The target is a putative acyl carrier protein from Terriglobia: MNTVNQEHILTDVLNLLKDLSRDWEYSGEITPDTLIFADLGFESIDAVILASFVQKHYGRPFPFPQLLAEIGQRDTKDLRISELVGFIHQHLNGAAAAGAHS

The starting binder is an antibody Fv, numbered sequentially along each chain: VH: EVKLLESGGGLVKPGGSLKLSCTASGIAFSNSRFSWVRQIPEKRLEWVASISNSESIKYPDSVAGRFTISRDNVRNILYLQMSSLRSEDTALYYCARGRYFHYWGQGTLVTVSS VL: DIVMTQAAFSNPVTLGTSASISCRSTKSVINKLGITLLYWYLQKPGQSPQLLIYQLSYRYSGVPNRFSSSGSGTDFTLRISRVEAEDVGVYYCAQAWNGLRTFGGGTKLEIK

Backbone model:
């Protein structure tokens, strides 16, 4: 069994955002309900850097452009940390199933 | 379209005070990080204050204790309160938006001279 | 404080040729996550500074791909291939390690 569970991914994402927030001078609480844009103050320019970190951390590409396009269609154009974790989890499982081992 | 407009500059004697304002339009102000950067007339750029969307604040040592950055998220105004001004503080003062300073205003000139 | 050093002038360049602008820092500007907190700005004559490059090598939206940047933790180079007349101005490097931002003195690029 080679799946990374959501709790592990949540820990990874929270640690990454904690480290980024140190350099970004964000002092608020960071929880699974925290909004990426409204609470953390991400701008579209920051999304590139977050995507790069996630892909480096897990060693594979993720369809972040498709995620951003979906967010852009929402009434509230934002993303919770829990939703980011779910996105990563889905694509780690998909990549493992699609043949990361073949 | 994002627009940043500084105001409040002028001539002041050493030891005096000024309050600069920056009005911002075309952005979600309350989500944004803002900074003040000054430019000495010949070339040098110097960062002088930053405030995050969570109101975390930083200053360089050169202005710490003399300058105070603040924000009014209702009126979409960024402020810089300057006190104990010195001739070295003479510069064009820009407000800048974002952690990478990707939008800049036109600047407001502060001249500290006896 | 981290001091950023640039030569004040480059030699004037012929249109269509390449230019390089150097910047050095007194300490590494790589953070705990391996991000190089280095930025490049252009100030055209009579204008406010504008962002070109963030975090060493990412081009800001609308910046042509003839601009590129590379470097180590302390030595950085901005490269401009096929210099155009609109590239005239002063180029500043800057760092933001630990949230404390410092700028280089700027390097003036002139066209022959």
């Amino acid at each position: 069994m080679n799946t990374v569970n959501q709790e592990h991914i949540l820990t990874d994402v929270l640690n990454l955002l904690k480290d980024l927030s140190r350099d970004w001078e964000y002092s608020g609480e960071i929880t699974p309900d925290t909004l990426i844009f409204a609470d953390l103050g991400f701008e579209s320019i920051d999304a590139v850097i977050l995507a790069s970190f996630v892909q480096k951390h897990y060693g594979r590409p993720f369809p972040f452009p498709q995620l951003l396009a979906e967010i852009g269609q929402r009434d509230t154009k934002d993303l919770r940390i829990s939703e980011l974790v779910g996105f990563i989890h889905q694509h780690l499982n998909g990549a493992a199933a699609a043949g990361a081992h073949s | 379209e994002v627009k940043l407009l500084e105001s409040g500059g002028g001539l002041v004697k050493p030891g005096g005070s000024l309050k600069l304002s920056c009005t911002a339009s075309g952005i979600a102000f309350s989500n944004s990080r803002f900074s003040w950067v000054r430019q000495i007339p010949e070339k040098r750029l110097e960062w002088v204050a930053s405030i995050s969307n969570s109101e975390s604040i930083k200053y360089p040592d050169s202005v710490a204790g003399r300058f105070t950055i603040s924000r009014d998220n209702v009126r979409n105004i960024l402020y810089l309160q300057m006190s104990s001004l010195r001739s070295e503080d003479t510069a064009l003062y820009y407000c800048a938006r974002g952690r990478y300073f990707h939008y800049w205003g036109q600047g407001t000139l502060v001249t500290v001279s006896s | 404080d981290i001091v950023m050093t640039q030569a004040a002038f480059s030699n004037p360049v012929t249109l269509g040729t390449s230019a390089s602008i150097s910047c050095r820092s007194t300490k590494s500007v790589i953070n705990k996550l391996g991000i190089t907190l280095l930025y490049w700005y252009l100030q055209k004559p009579g204008q406010s500074p504008q962002l070109l490059i963030y975090q060493l090598s990412y081009r800001y939206s609308g910046v042509p791909n003839r601009f590129s940047s590379s470097g180590s933790g302390t030595d950085f180079t901005l490269r401009i291939s096929r210099v155009e007349a609109e590239d005239v101005g002063v180029y500043y490097c800057a760092q933001a390690w630990n949230g404390l931002r410092t700028f280089g003195g700027g390097t003036k690029l002139e066209i022959k």

The site is largely helical and rich in acidic residues. The heavy-chain loops face target W24, E25, D39, E43 and D46, while the light-chain loops cover D19, D23 and a hydrophobic patch of L16, L20, I45, I49 and F53. Nothing here has been made or tested, and all structures and binding effects are computed. Each round is compared with the baseline, the best design so far.

The first round combines heavy-chain R33A+N53S+K58L with light-chain L37W. R33 forms a salt bridge with target E25 and hydrogen bonds to the W24 backbone, N53 bonds to the D39 backbone, K58 lies against E25, and L37 against D23. The variant shows far poorer predicted binding. It has no reliable pose, so its contacts are unknown. Removing positive charges beside E25 may be costly, but the changes cannot be separated.

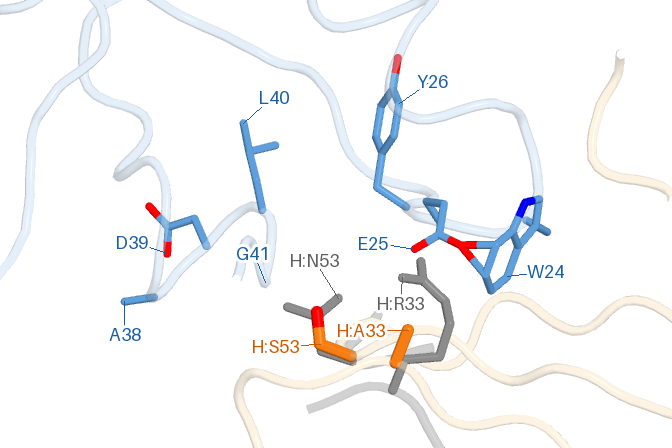
Heavy-chain R33A and N53S near target W24, E25 and D39, with old side chains gray, new ones orange and target residues blue. Throughout, dashed lines are the polar contacts of just the one model drawn; only those that persist from model to model count as bonds in the text.

Next comes light-chain L37W alone, replacing the leucine against target D23. This is predicted to leave the binder about as able to bind the target. Tryptophan keeps the D23 contact, though light-chain L33 loses L20. The larger ring seems to fit, which points to the heavy-chain changes as the previous round's problem.

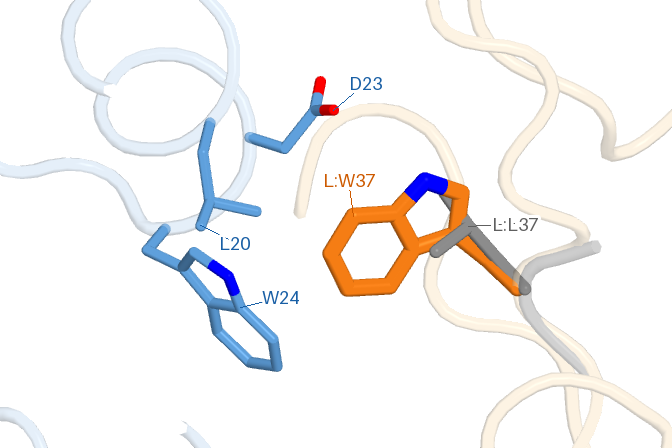
Light-chain L37W beside target L20, D23 and W24.

Heavy-chain H102E replaces a histidine that hydrogen bonds to target E43. The binder bearing it is expected to stick far worse than the baseline. No dependable pose emerges. The likely cause is that a hydrogen-bond donor has become a negative charge facing another negative charge.

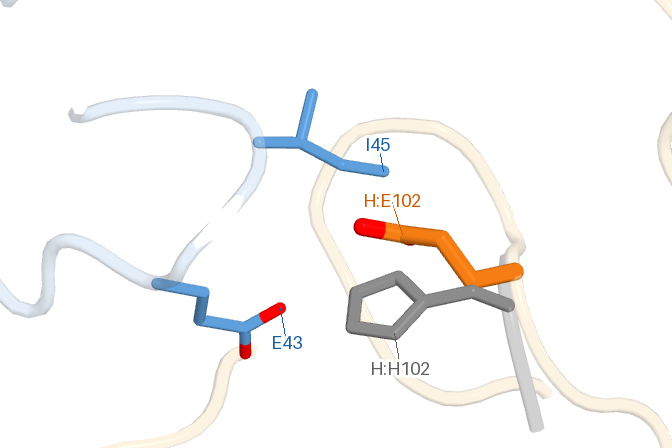
Heavy-chain H102E beside target E43 and I45.

Light-chain R101W replaces an arginine that forms a salt bridge with target E25. With this change, the modelled binder holds the target less firmly. Its placement is uncertain, but a neutral, rigid ring cannot supply arginine's charge pairing, which probably explains the loss.

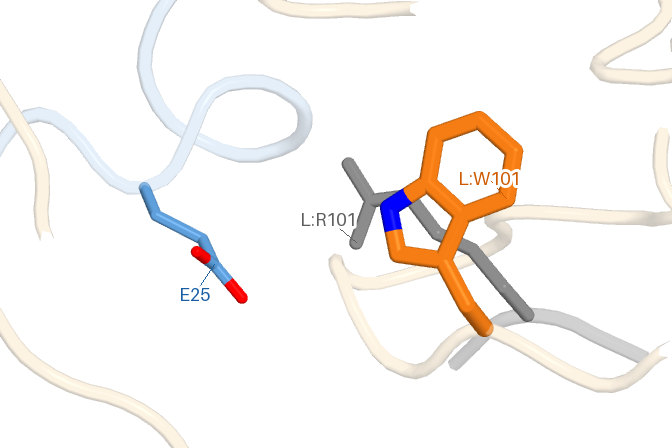
Light-chain R101W beside target E25.

Heavy-chain N31S+S52N is then paired with light-chain L33I+Y60F. N31 touches target A38, S52 bonds to the E25 backbone, L33 nestles among L16, D19, L20 and F53, and Y60 rests on I45. The variant shows essentially unchanged predicted binding. S31 and N52 only graze the target, I33 keeps its neighbors except L16, and F60 still meets I45. These conservative swaps seem tolerable together, and the Y60 hydroxyl looks dispensable.

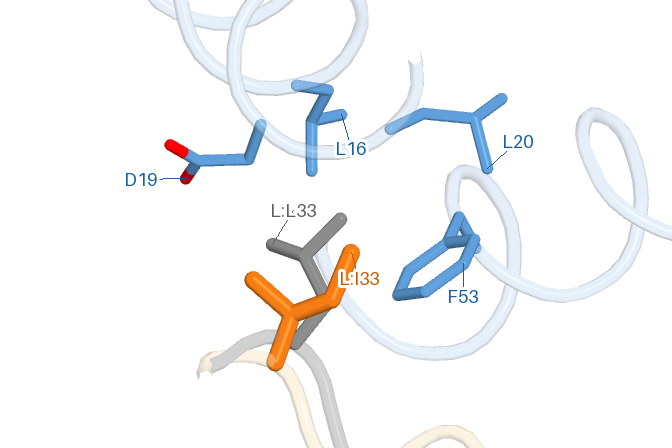
Light-chain L33I among target L16, D19, L20 and F53.

The next round joins heavy-chain S54K+K58L to light-chain N31T+I35M. S54 touches target Y26 and hydrogen bonds to S27, K58 lies against E25, N31 bonds to D23, and I35 contacts F53. The combination is predicted to leave the binder better able to bind, and it becomes the baseline.

K54 forms a salt bridge with target D39, while L58 hardly reaches E25. T31 bonds to D19 and touches R22, and M35 spans L20 and F53. The new charge pair and fuller hydrophobic cover plausibly outweigh the salt bridge lost between light-chain K32 and D19, though no change is isolated.

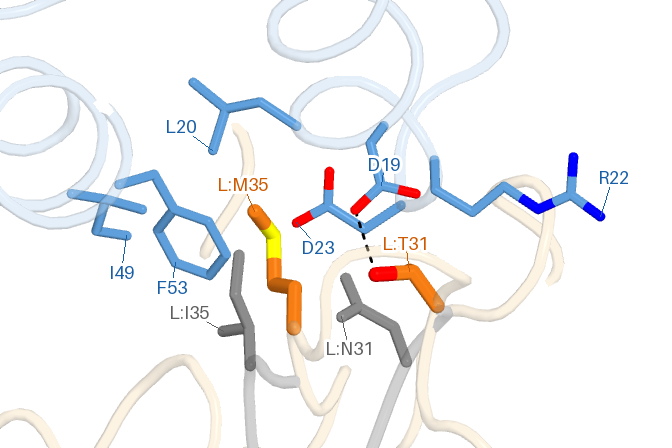
Light-chain I35M and N31T near target D19, L20, R22, D23 and F53.

Heavy-chain S52F+N53F+K54N comes with light-chain K32Y. S52 now touches target W24, N53 bonds to the A38 and D39 backbone, K54 pairs with D39, and the K32 backbone bonds to D19. The resulting binder is expected to stick far worse than the baseline. The complex cannot be placed with confidence. Adjacent phenylalanines may crowd a loop that lies close to the target backbone, and the K54 charge is gone too.

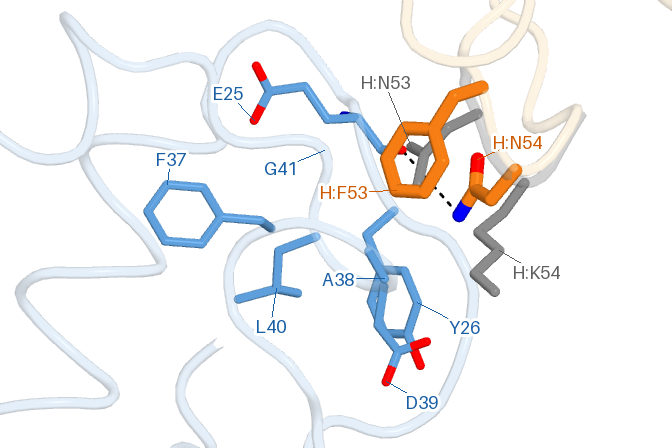
Heavy-chain N53F and K54N near target A38, D39 and L40.

Another round combines heavy-chain N53W with light-chain K32H+M35F+G99D. N53 and K32 make the backbone bonds just described, M35 covers target L20 and F53, and G99 skirts R22, D23 and W24. With these changes, the modelled binder holds the target much less firmly. No trustworthy pose is found. Bulk at heavy-chain 53 is again a suspect, as is an aspartate introduced near target D23.

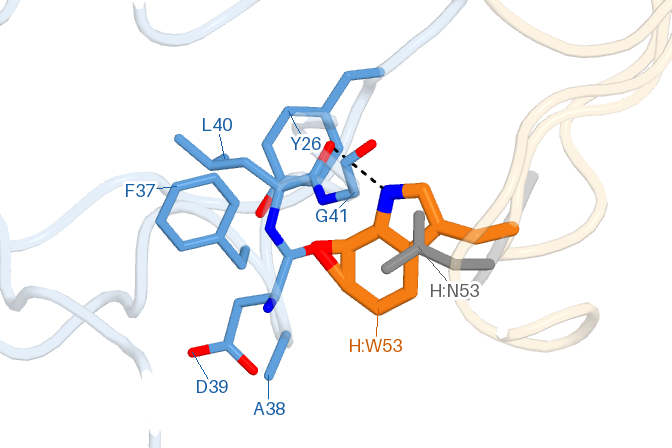
Heavy-chain N53W near target A38, D39, L40 and G41.

Heavy-chain R33L+F34I+L58R is tried with light-chain G99K. R33 lies on target W24 and bonds to the L40 backbone, while F34, L58 and G99 only brush the stretch from R22 to E25. The variant shows about the same predicted binding, so the baseline stays. L33 retains W24, I34 makes no lasting contact, R58 forms a salt bridge with E25, and K99 meets W24 and E25. These gains may be offset by the lost L40 bond and by light-chain N98 releasing R22.

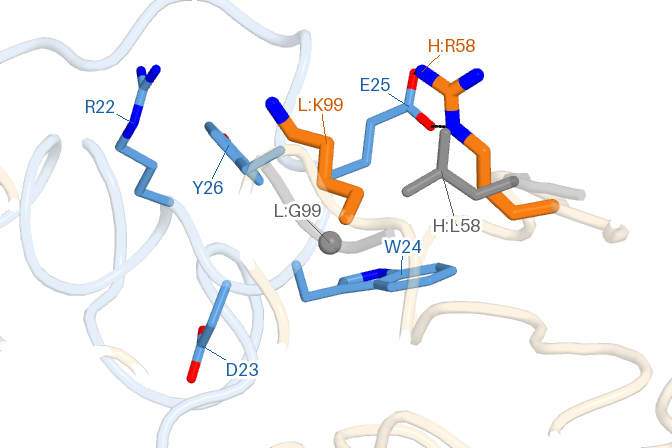
Light-chain G99K and heavy-chain L58R near target D23, W24 and E25.

Next, heavy-chain S56R+Y100H joins light-chain L37W+A96G. S56 is at the fringe of target E25 and S27, Y100 bonds to D46 and covers I45 and I49, L37 touches R22 and D23, and A96 touches D23. The set is predicted to leave the binder better able to bind, and all four changes are carried forward.

R56 lies along target W24 and E25, H100 keeps I45 and the D46 bond, W37 meets L20 and R22, and G96 loses contact. Nearby, heavy-chain L58 settles on W24 and S32 bonds to E43. Arginine's long, positive side chain should suit an aromatic ring beside an acid, but the credit belongs to the group, particularly since L37W alone made little difference earlier.

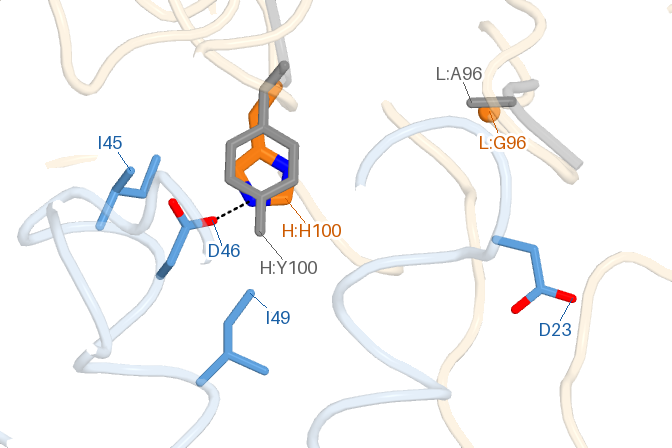
Heavy-chain Y100H and light-chain A96G with target D23, I45, D46 and I49.

Heavy-chain N31Y+L58V+R99S is combined with light-chain L33M. N31 touches target F37 and A38, L58 touches W24, and L33 touches D19. R99 bridges E25 and D46, bonds to the L40 and G41 backbone, and rests on F42. This binder is expected to stick worse than the baseline. Y31 keeps only A38, V58 slips off W24, and S99 makes no persistent contact. M33 extends to N15 and L16, but apparently cannot make up for losses that include the arginine's polar network.

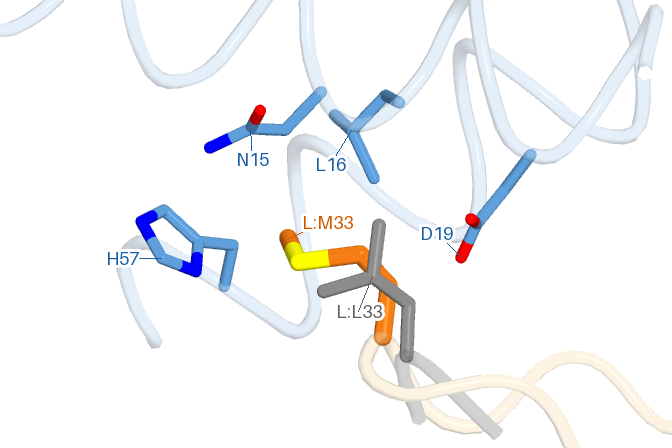
Light-chain L33M beside target N15, L16 and D19.

The following round pairs heavy-chain G98Y+R99L with light-chain G34E+Y54W. G98 just reaches target E43, R99 holds the same network, G34 grazes F53, and the framework residue Y54 lies on I45 and I49. With these changes, the modelled binder holds the target far less firmly. Its pose is unresolved. Leucine cannot replace arginine's salt bridges, and side chains added at both glycines may crowd or distort their loops.

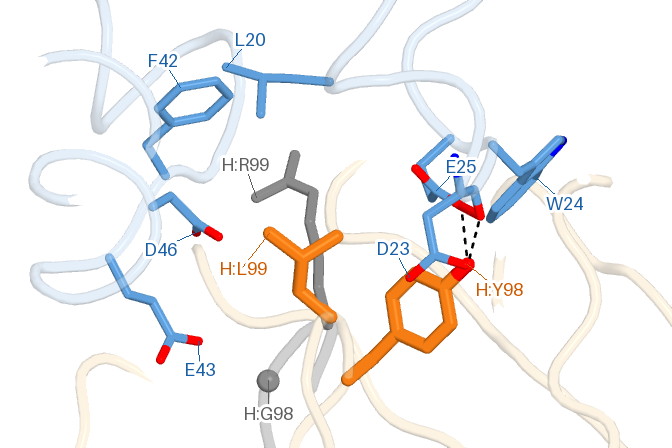
Heavy-chain R99L and G98Y near target E25, F42, E43 and D46.

Heavy-chain I57T alters a residue with no regular target contact. The variant shows roughly unchanged predicted binding and is not kept. T57 only skims target W24, and contacts shift a little elsewhere. This position probably lies too far out to matter much.

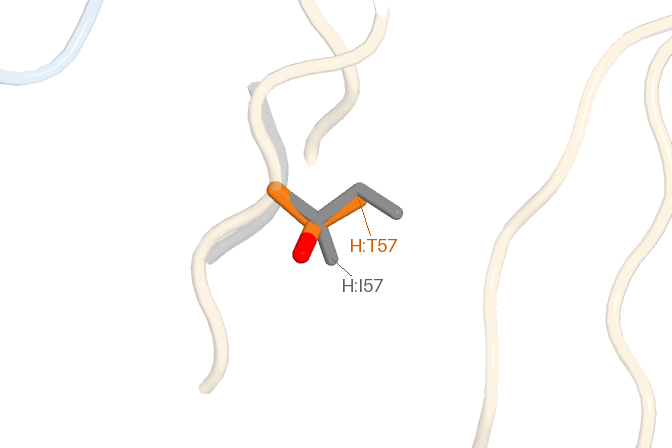
Heavy-chain I57T, with no target residue close enough to be drawn.

Heavy-chain S32V+G98D+H100Y comes with light-chain Y60R. S32 hydrogen bonds to target E43, G98 sits at that residue's edge, H100 meets I45 and D46, and Y60 rests on I45. The combination is predicted to leave the binder much less able to bind. V32 loses the hydrogen bond, D98 presses a negative charge against E43, and R60 leaves I45. Y100 keeps D46 and regains I49, so the trouble more likely lies around E43 and in the lost light-chain ring.

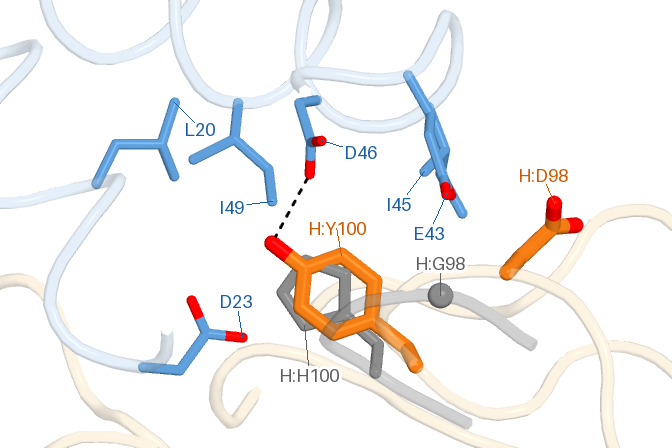
Heavy-chain H100Y and G98D near target E43, I45, D46 and I49.

Light-chain Y58M replaces a tyrosine that touches and hydrogen bonds to target S52. The binder bearing it is expected to stick better than the baseline, and takes its place. M58 lies against I49 instead, while light-chain W37 loses R22. A flexible, nonpolar side chain may fit this hydrophobic surface well enough to outweigh a hydrogen bond that water could also satisfy.

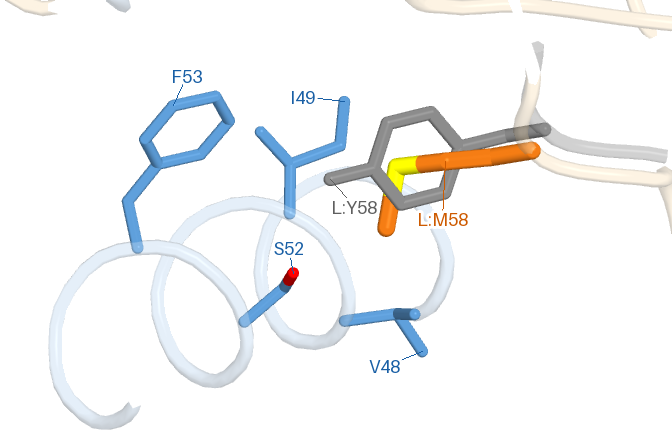
Light-chain Y58M beside target V48, I49, S52 and F53.

Heavy-chain S50G+N53K is tried with light-chain T31I+Y54D. S50 touches target W24, N53 bonds to the A38 and D39 backbone, T31 bonds to D19, and Y54 covers I45 and I49. With these changes, the modelled binder holds the target far less firmly. No credible pose results. Isoleucine cannot keep threonine's hydrogen bond, aspartate is a poor partner for two isoleucines, and lysine may be too long for asparagine's place.

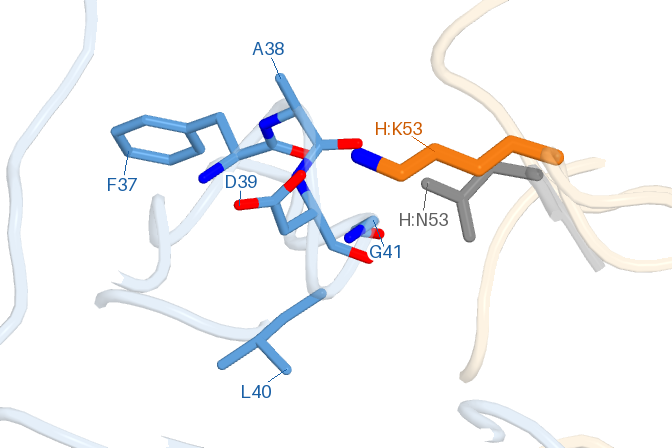
Heavy-chain N53K, overlaid on the baseline's pose, near target A38, D39 and G41.

The best design carries heavy-chain S54K+S56R+K58L+Y100H and light-chain N31T+I35M+L37W+Y58M+A96G. It has a confidently modelled interface and is predicted to bind far better than the starting antibody.

Its sequence is: VH: EVKLLESGGGLVKPGGSLKLSCTASGIAFSNSRFSWVRQIPEKRLEWVASISNKERILYPDSVAGRFTISRDNVRNILYLQMSSLRSEDTALYYCARGRHFHYWGQGTLVTVSS VL: DIVMTQAAFSNPVTLGTSASISCRSTKSVITKLGMTWLYWYLQKPGQSPQLLIYQLSMRYSGVPNRFSSSGSGTDFTLRISRVEAEDVGVYYCAQGWNGLRTFGGGTKLEIK

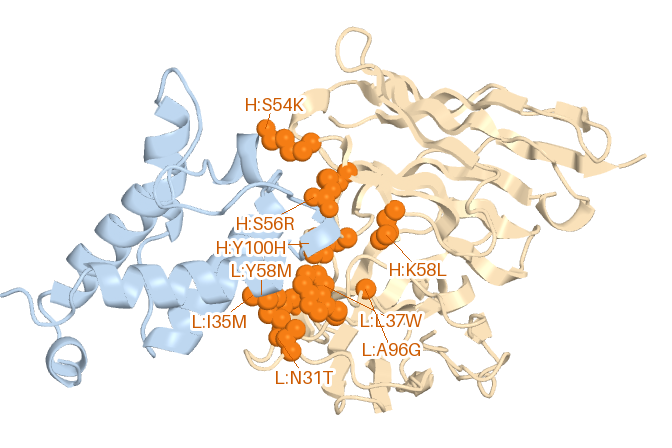
The whole final complex, with the target pale blue, the binder pale orange and side chains that differ from the start as orange spheres.

On this target, the predictions favor positive charges and hydrogen-bond donors facing the acids. Heavy-chain R33 and R99 pair with E25, K54 with D39, R97 and H102 with E43, and R99 and H100 with D46, while light-chain T31 bonds to D19. Single changes support keeping heavy-chain H102 and, at least in the starting design, light-chain R101. Heavy-chain N53 seems to suit the backbone at A38 and D39, although it is only ever replaced alongside other changes.

The hydrophobic surfaces appear to want nonpolar or aromatic cover: light-chain L33, M35 and W37 over target L16, L20 and F53, light-chain Y54, M58 and Y60 over I45 and I49, and heavy-chain R56 and L58 against W24. Methionine at light-chain 58 is the one predicted gain traced to a single change.

The predictions argue against new acidic residues, especially near target E43, and every round that adds one fares far worse. With less certainty, they also disfavor removing heavy-chain R99, putting large rings at heavy-chain 52 and 53, and replacing the aromatic residues over I45 and I49 with charged ones.